# Fitting a minibinder to a viral A-type inclusion protein

The target is a protein from Cyclobacteriaceae annotated as a viral A-type inclusion protein, or possibly one domain of it.

Target sequence: MKSLIYTFILSASLILASCGPNLSKQNKELRDQVIAVHDEVMPKMGQLKALEKEAQQKAEELLLQDSTQTEQVQALQGLAVELDQAYEGMFVWMRQYETEDGERTPEEVKVYLEDQMVKVTQVNEQIKGALSKADSLLKNQ

The starting design is a helical minibinder of 81 residues: SQKELEKLVEQIYKRLRRIGNLLKKIAKKNPKLIGIAEKIQDEAFELAKEVIKKQNIEKEKEAIEILDKVEEKFKEYLKNN

Predicted complex (target, then binder):
């Protein structure tokens, strides 16, 4: 009777100790990863606007030179829209992102950060994609 | 230079984060200020958006000075309340 109770208490205590420190460390690491994904592209925000303006100007120049170049003009206009959407998307994400845990339990923090990691990765990929497309369409001119 | 503009953009965002955290603390201490805190944070984000798109080093430095003063005022509020 007492031996079974000690074995159960010891087993439960080991399980609880493993879960607590591990989850807190995982949440800290995940929050650092979310911030790193944001920080990778945040310095490029001004470039998004500069390239948007360049794409719009080149589309206008092409129309003045040859009004039949509709495919290239449409590509440049589409690029300008993508650059603007990437710019706005980052600010939308930043405005809603919560840098502190608040009233969340550690399990709720993990769910929140996993969701935020998906969202910030989508914005990061959108920004990188727009920049890569701008490099392809604008630098070879 | 483009590298200097990028560095200033990072500095602007770091201040936005700190200001947002301070505003949350202020609203917790005085829930009547929740609406005002949200509006101030919206305005700070709008300032950053308008400044960053201009690609102007002097304008970004001016924004940083404004945000630093705002941050100090909020820290002082929390210290005294």
């Amino acid at each position: 009777m007492k031996s079974l109770i000690y074995t159960f208490i010891l087993s439960a205590s080991l399980i609880l100790a493993s879960c607590g420190p591990n989850l807190s460390k995982q949440n800290k690491e995940l929050r650092d990863q979310v911030i790193a994904v944001h920080d990778e592209v945040m310095p490029k925000m001004g470039q998004l606007k500069a390239l948007e303006k360049e794409a719009q100007q080149k589309a206008e120049e092409l129309l003045l030179q040859d009004s039949t170049q509709t495919e290239q003009v449409q590509a440049l206009q589409g690029l300008a829209v993508e650059l603007d959407q990437a710019y706005e998307g980052m600010f939308v994400w930043m405005r809603q992102y919560e840098t502190e845990d608040g009233e969340r339990t550690p399990e709720e923090v993990k769910v929140y950060l996993e969701d935020q990691m998906v969202k910030v990765t989508q914005v990061n990929e959108q920004i990188k994609g727009a920049l890569s497309k701008a490099d392809s369409l604008l630098k070879n001119q | 230079s483009q590298k200097e503009l990028e560095k200033l953009v990072e500095q602007i965002y770091k201040r936005l984060r700190r200001i947002g955290n301070l505003l949350k603390k202020i609203a917790k201490k005085n829930p009547k200020l929740i609406g005002i805190a949200e509006k101030i944070q919206d305005e700070a984000f709008e300032l950053a958006k308008e400044v960053i798109k201009k690609q102007n080093i002097e304008k970004e430095k001016e924004a940083i000075e404004i945000l630093d003063k705002v941050e100090e005022k909020f820290k002082e509020y929390l210290k005294n309340n």

The site centers on the target's helical residues Met42, Pro43, Tyr87, Phe91, Met94 and Arg95, beside an acidic loop carrying Glu98, Glu100 and Glu103. The binder meets it mainly with helices 1 and 2. Every complex described here is a computed model, and every binding outcome is a prediction rather than a measurement.

Mutations always refer to the binder, and each mutant is built from and compared with the best design so far.

## The two contacting helices

What happens when R17P/K25F/D42N/F45L alters both helices?

Prediction: The combination is strongly deleterious, and no reliable complex emerges. Binder Asp42 originally forms a salt bridge with target Arg95, while binder Phe45 rests against Met94 and Arg95. Losing that charge and that ring may matter, as may proline's tendency to break helices, but the effects cannot be separated.

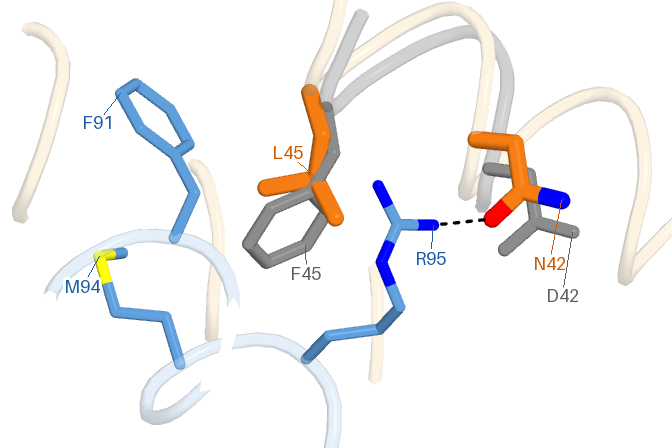
F45L/D42N is shown near target Phe91, Met94 and Arg95, with old side chains gray, new ones orange and target residues blue. Dashes in these pictures mark polar contacts in a single prediction; the discussion ignores those that don't recur across predictions.

How does Y13F/K25D/Q41M/A48L fare on the same helices?

Prediction: This mutant is deleterious. The binder's ring at 13 leaves target His38 and reaches Met45 and Phe91, while binder Met41 only grazes target Arg95, where glutamine packed. Binder Asp25 also brings a negative charge near target Glu100, so repulsion may contribute.

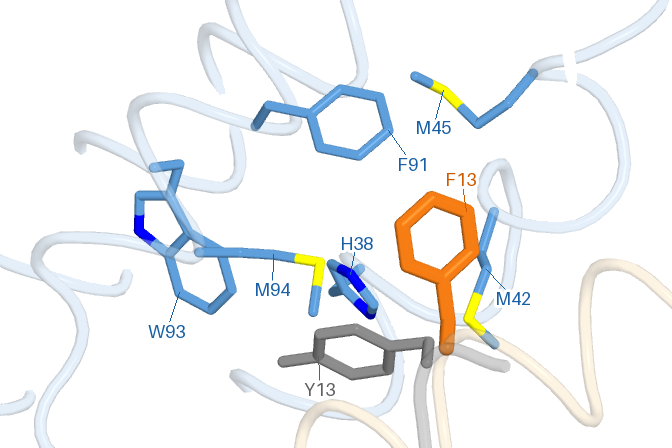
Y13F is shown among target His38, Met42, Met45, Phe91, Trp93 and Met94.

What does E38W do alone in helix 2?

Prediction: Tryptophan is deleterious here. Binder Glu38 holds target Arg95 through a salt bridge and a backbone hydrogen bond, whereas tryptophan finds no lasting partner. Binder Glu46 picks up a bridge to that arginine, apparently without compensating.

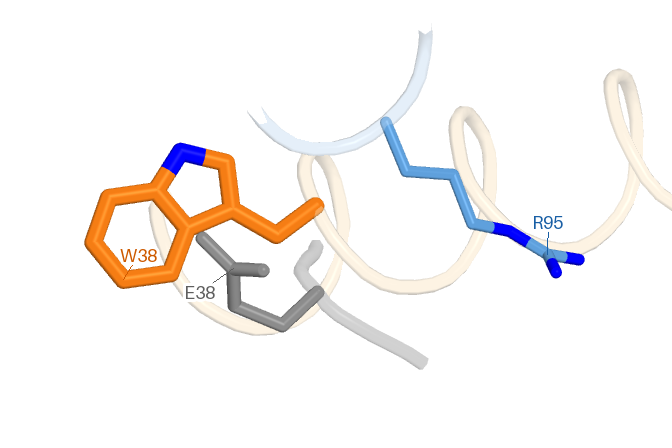
E38W is shown beside target Arg95.

And Q41V/K49Y, farther along that helix?

Prediction: The pair is highly deleterious, leaving the binder's placement uncertain. Binder Lys49 lies along target Tyr87 and Phe91 and pairs its charge with Glu88, a salt bridge that tyrosine cannot form. Replacing binder Gln41, which leans on target Arg95, may add to the cost.

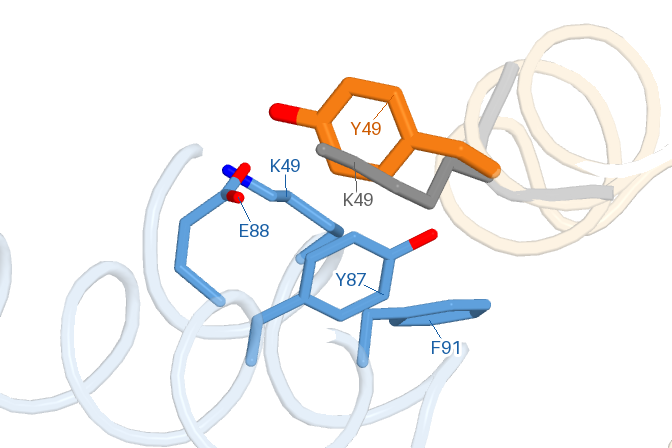
K49Y, laid onto the earlier design's pose, is shown with target Lys49, Tyr87, Glu88 and Phe91.

## Around the target's Arg95 and Tyr87

What follows from R17M/G20K/Q41S/E60R, spread over three helices?

Prediction: The set is beneficial and becomes the best design so far. Where arginine only brushed the target, binder Met17 packs against Met94, Tyr97 and Thr99. Binder Lys20, replacing a glycine without steady contacts, hydrogen bonds to the target backbone at Met94, Arg95 and Tyr97. A target helix ends here, and the exposed carbonyls at such ends suit lysine's amine.

Binder Ser41 and Arg60 make only glancing contact, so the helix 1 mutations are the likelier contributors, though neither is isolated. New links also join binder Tyr13 to target Asp39 and binder Lys25 to target Glu100.

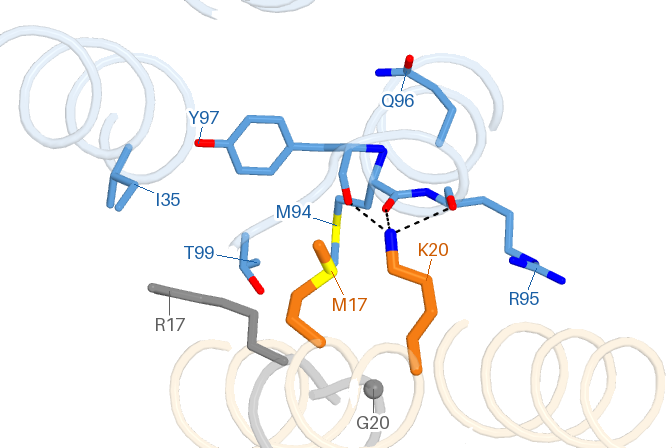
R17M/G20K is shown with target Ile35, Met94, Arg95, Gln96, Tyr97 and Thr99.

How does this design respond to M17V/K28N/K49R/I52F?

Prediction: The effect is severely deleterious, with no dependable binding arrangement. Valine shortens the reach of binder Met17, and asparagine removes the charge pairing binder Lys28 with target Glu103. In helix 2, larger residues replace binder Lys49 and Ile52, both seated against target Tyr87. Any of these could be responsible.

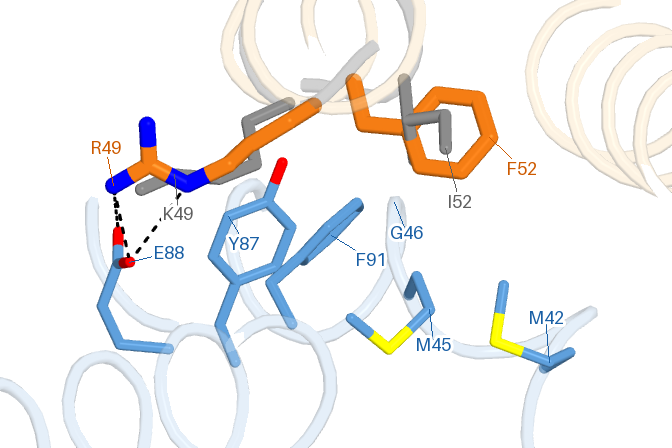
I52F/K49R is shown with target Met42, Met45, Gly46, Tyr87, Glu88 and Phe91.

What about A48G, which removes one methyl group from helix 2?

Prediction: It is strongly deleterious. Neither residue steadily touches the target, so contacts do not explain the result. Glycine's flexibility may destabilize the helix that presents binder Phe45, Lys49 and Ile52.

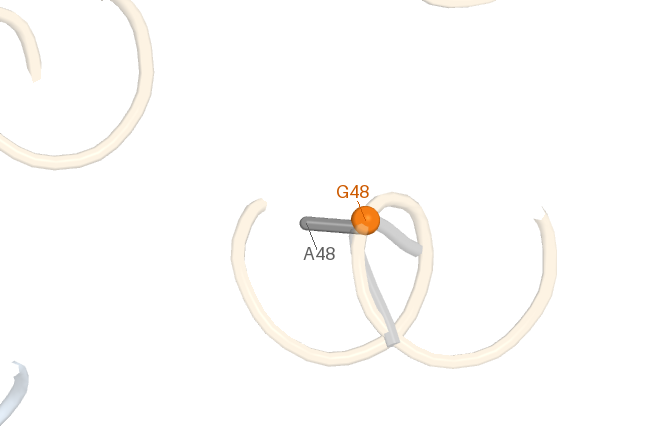
A48G is shown, with no target residue close enough to be drawn.

Where does K20G/E38D, one mutation in each contacting helix, lead?

Prediction: The outcome is deleterious. Binder Asp38 preserves glutamate's links to target Arg95, but Gly20 gives up the hydrogen bonds to the target backbone, and binder Lys24 loses its bridge to target Glu98. The glycine therefore seems the likelier cause.

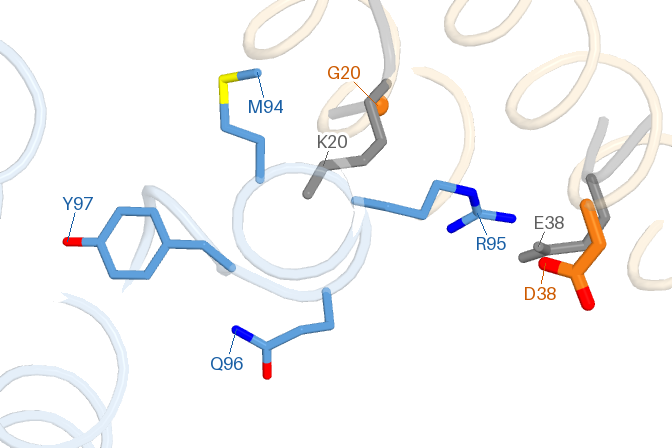
K20G/E38D is shown with target Met94, Arg95, Gln96 and Tyr97.

What if E38L/R60I makes two charged positions hydrophobic?

Prediction: The exchange is highly deleterious. Like tryptophan, leucine at 38 lets go of target Arg95, and a new bridge from binder Glu46 again seems insufficient. This suggests a need for an acid at 38, although binder Ile60 in helix 3 also loses a faint contact with target Gly46.

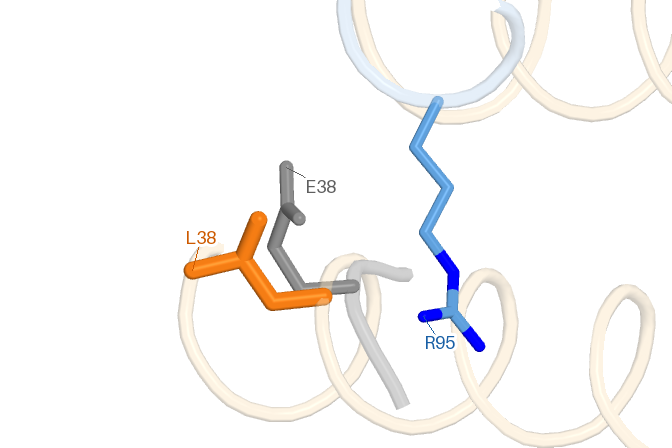
E38L is shown beside target Arg95.

## The acidic loop and the rim

How does N21Y/K25Y/K49M/Q55L, reaching from helix 1 to the loop after helix 2, turn out?

Prediction: It is strongly deleterious, and the model cannot place the binder with confidence. Beforehand, binder Asn21 hydrogen bonds to target Glu100, and binder Gln55 rests on target Gly46. Binder Lys25 and Lys49 bridge to target Glu100 and Glu88, respectively, so removing both positive charges plausibly spoils the match to these acids.

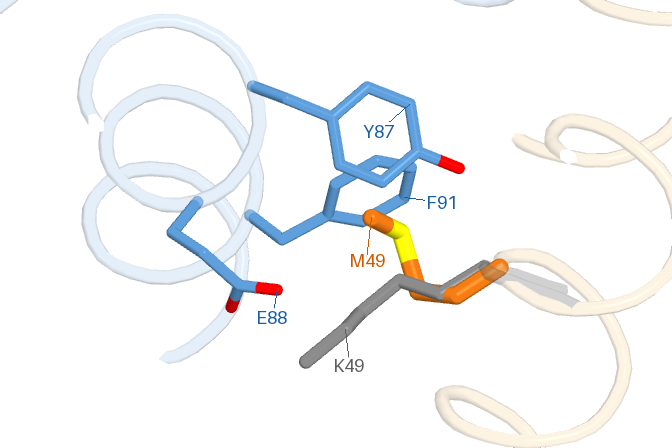
K49M, laid onto the earlier design's pose, is shown with target Tyr87, Glu88 and Phe91.

What comes of G35E/E38D, early in helix 2?

Prediction: The pair is beneficial, and both mutations are carried forward. Binder Asp38 keeps the salt bridge and backbone hydrogen bond with target Arg95, while position 35 has no steady target contact before or after. The contacts leave the gain unexplained; replacing glycine may steady the helix.

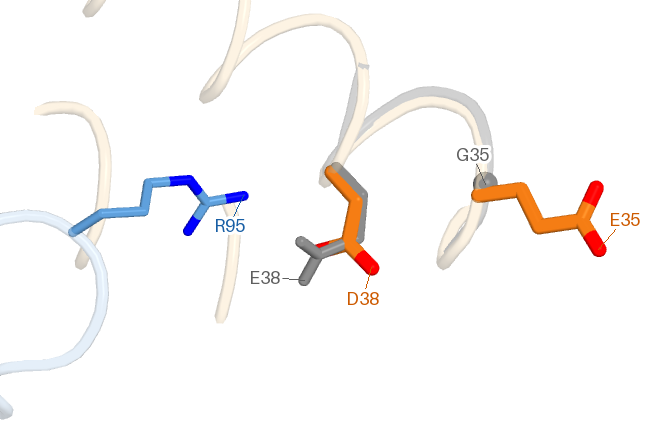
G35E/E38D is shown with target Arg95.

## The methionine-rich patch and its neighbors

What is the effect of E10M in helix 1?

Prediction: Methionine is beneficial and joins the best design so far. By this stage binder Glu10 has no stable partner, whereas Met10 packs against target Asp39, Met42 and Pro43. A flexible, uncharged side chain probably suits this partly nonpolar surface better than an acid does next to Asp39. Binder Glu6 also gains a salt bridge to target Lys44.

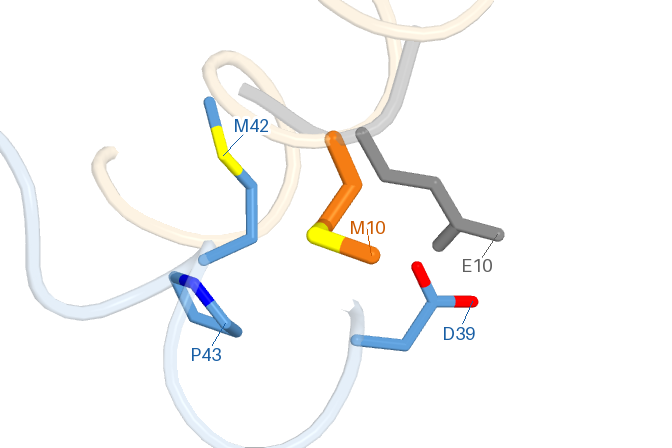
E10M is shown with target Asp39, Met42 and Pro43.

How do the substitutions in Y13F/D42E/F45W/A48G add up?

Prediction: Together they are deleterious. Lacking a hydroxyl, binder Phe13 loses the hydrogen bond to target Asp39, and the longer Glu42 fails to keep the bridge to target Arg95. Binder Trp45 retains phenylalanine's packing partners. Since A48G was unfavorable alone, the lost polar contacts cannot take all the blame with any certainty.

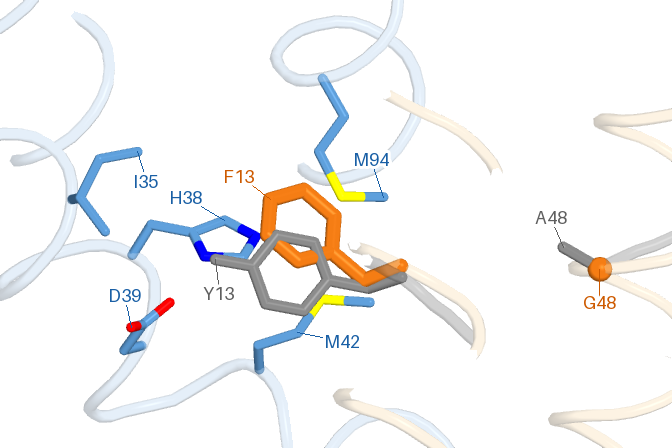
Y13F/A48G is shown with target Ile35, His38, Asp39, Met42 and Met94.

What if E6D/S41W shortens one side chain and enlarges another?

Prediction: The result is deleterious. Binder Asp6 stays against target Pro43 but trades the Lys44 salt bridge for a hydrogen bond to Gln47. Binder Trp41, despite its size, merely skims target Arg95. Binder Tyr13 also parts from target Asp39, and binder Met17 from target Met94, suggesting a shift in how helix 1 sits.

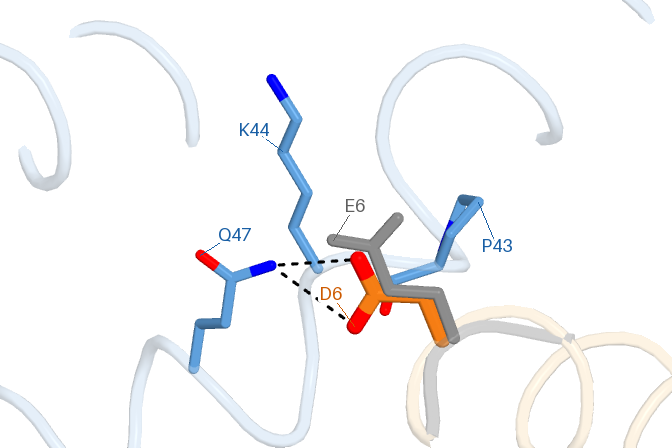
E6D is shown with target Pro43, Lys44 and Gln47.

What does K20Q, removing a charge from helix 1, change?

Prediction: The mutation is about neutral, and lysine stays. Binder Gln20 still hydrogen bonds to the target backbone at Met94 and Arg95. It loses the bond to Tyr97 but adds another to Arg95, while binder Lys24 loses its bridge to target Glu98. Hydrogen bonding thus appears to matter more than charge at 20.

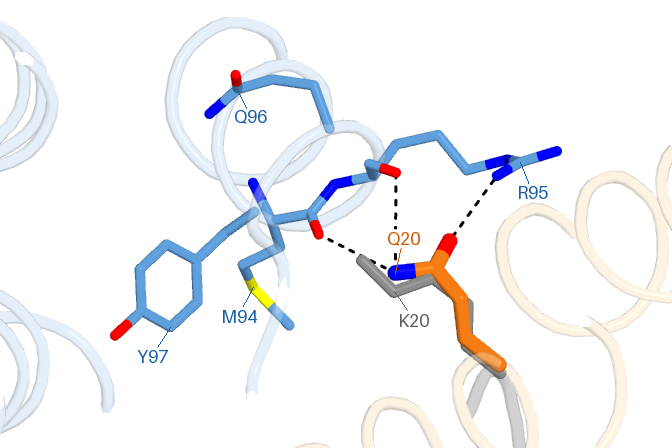
K20Q is shown with target Met94, Arg95, Gln96 and Tyr97.

And M10S/K24F/K25T/D42H, across both contacting helices?

Prediction: This mutant is severely deleterious. Binder Ser10 scarcely reaches target Pro43, and positions 24 and 25 lose their bridges to target Glu98 and Glu100. Binder His42 offers target Arg95 a hydrogen bond in place of a salt bridge, and binder Lys20 loses part of its hold on the target backbone. The cost may well be shared.

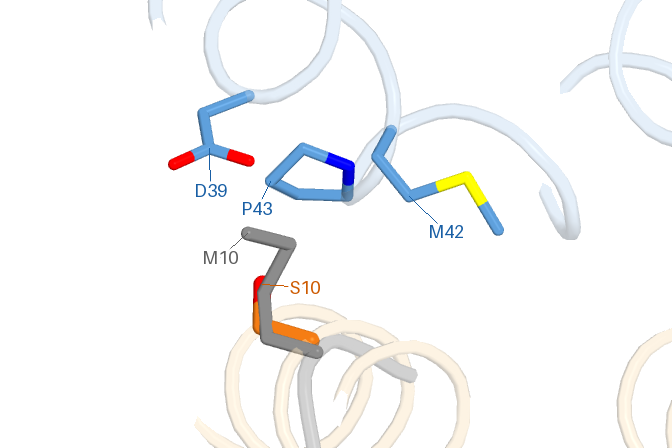
M10S is shown with target Asp39, Met42 and Pro43.

## The whole interface

The best design overall carries E10M/R17M/G20K/G35E/E38D/Q41S/E60R. Its interface is modeled with confidence, and it is predicted to bind far better than the starting design.

Final sequence: SQKELEKLVMQIYKRLMRIKNLLKKIAKKNPKLIEIADKISDEAFELAKEVIKKQNIEKRKEAIEILDKVEEKFKEYLKNN

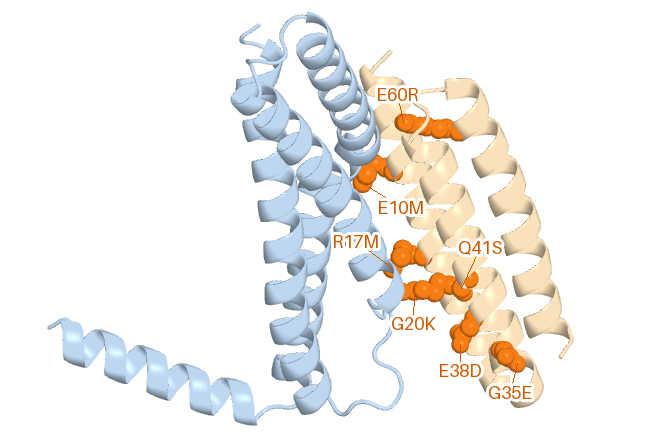
The final complex shows the target in pale blue and the binder in pale orange, with side chains that differ from the start as orange spheres.

On binder helix 1, the predictions favor methionine at 10 against target Met42 and Pro43, and a long hydrogen bond donor at 20 for the backbone around target Arg95. With less direct evidence, they favor glutamate at 6, tyrosine at 13, methionine at 17, and lysines at 24, 25 and 28 facing the acidic loop.

On helix 2, they favor an acid at 38 and aspartate at 42 beside target Arg95, an aromatic ring at 45, and lysine at 49 with isoleucine at 52 against target Tyr87 and Phe91. They disfavor hydrophobic residues at 38, glycine at 48, and combinations that put proline into helix 1 or remove the positive charges facing the target's glutamates.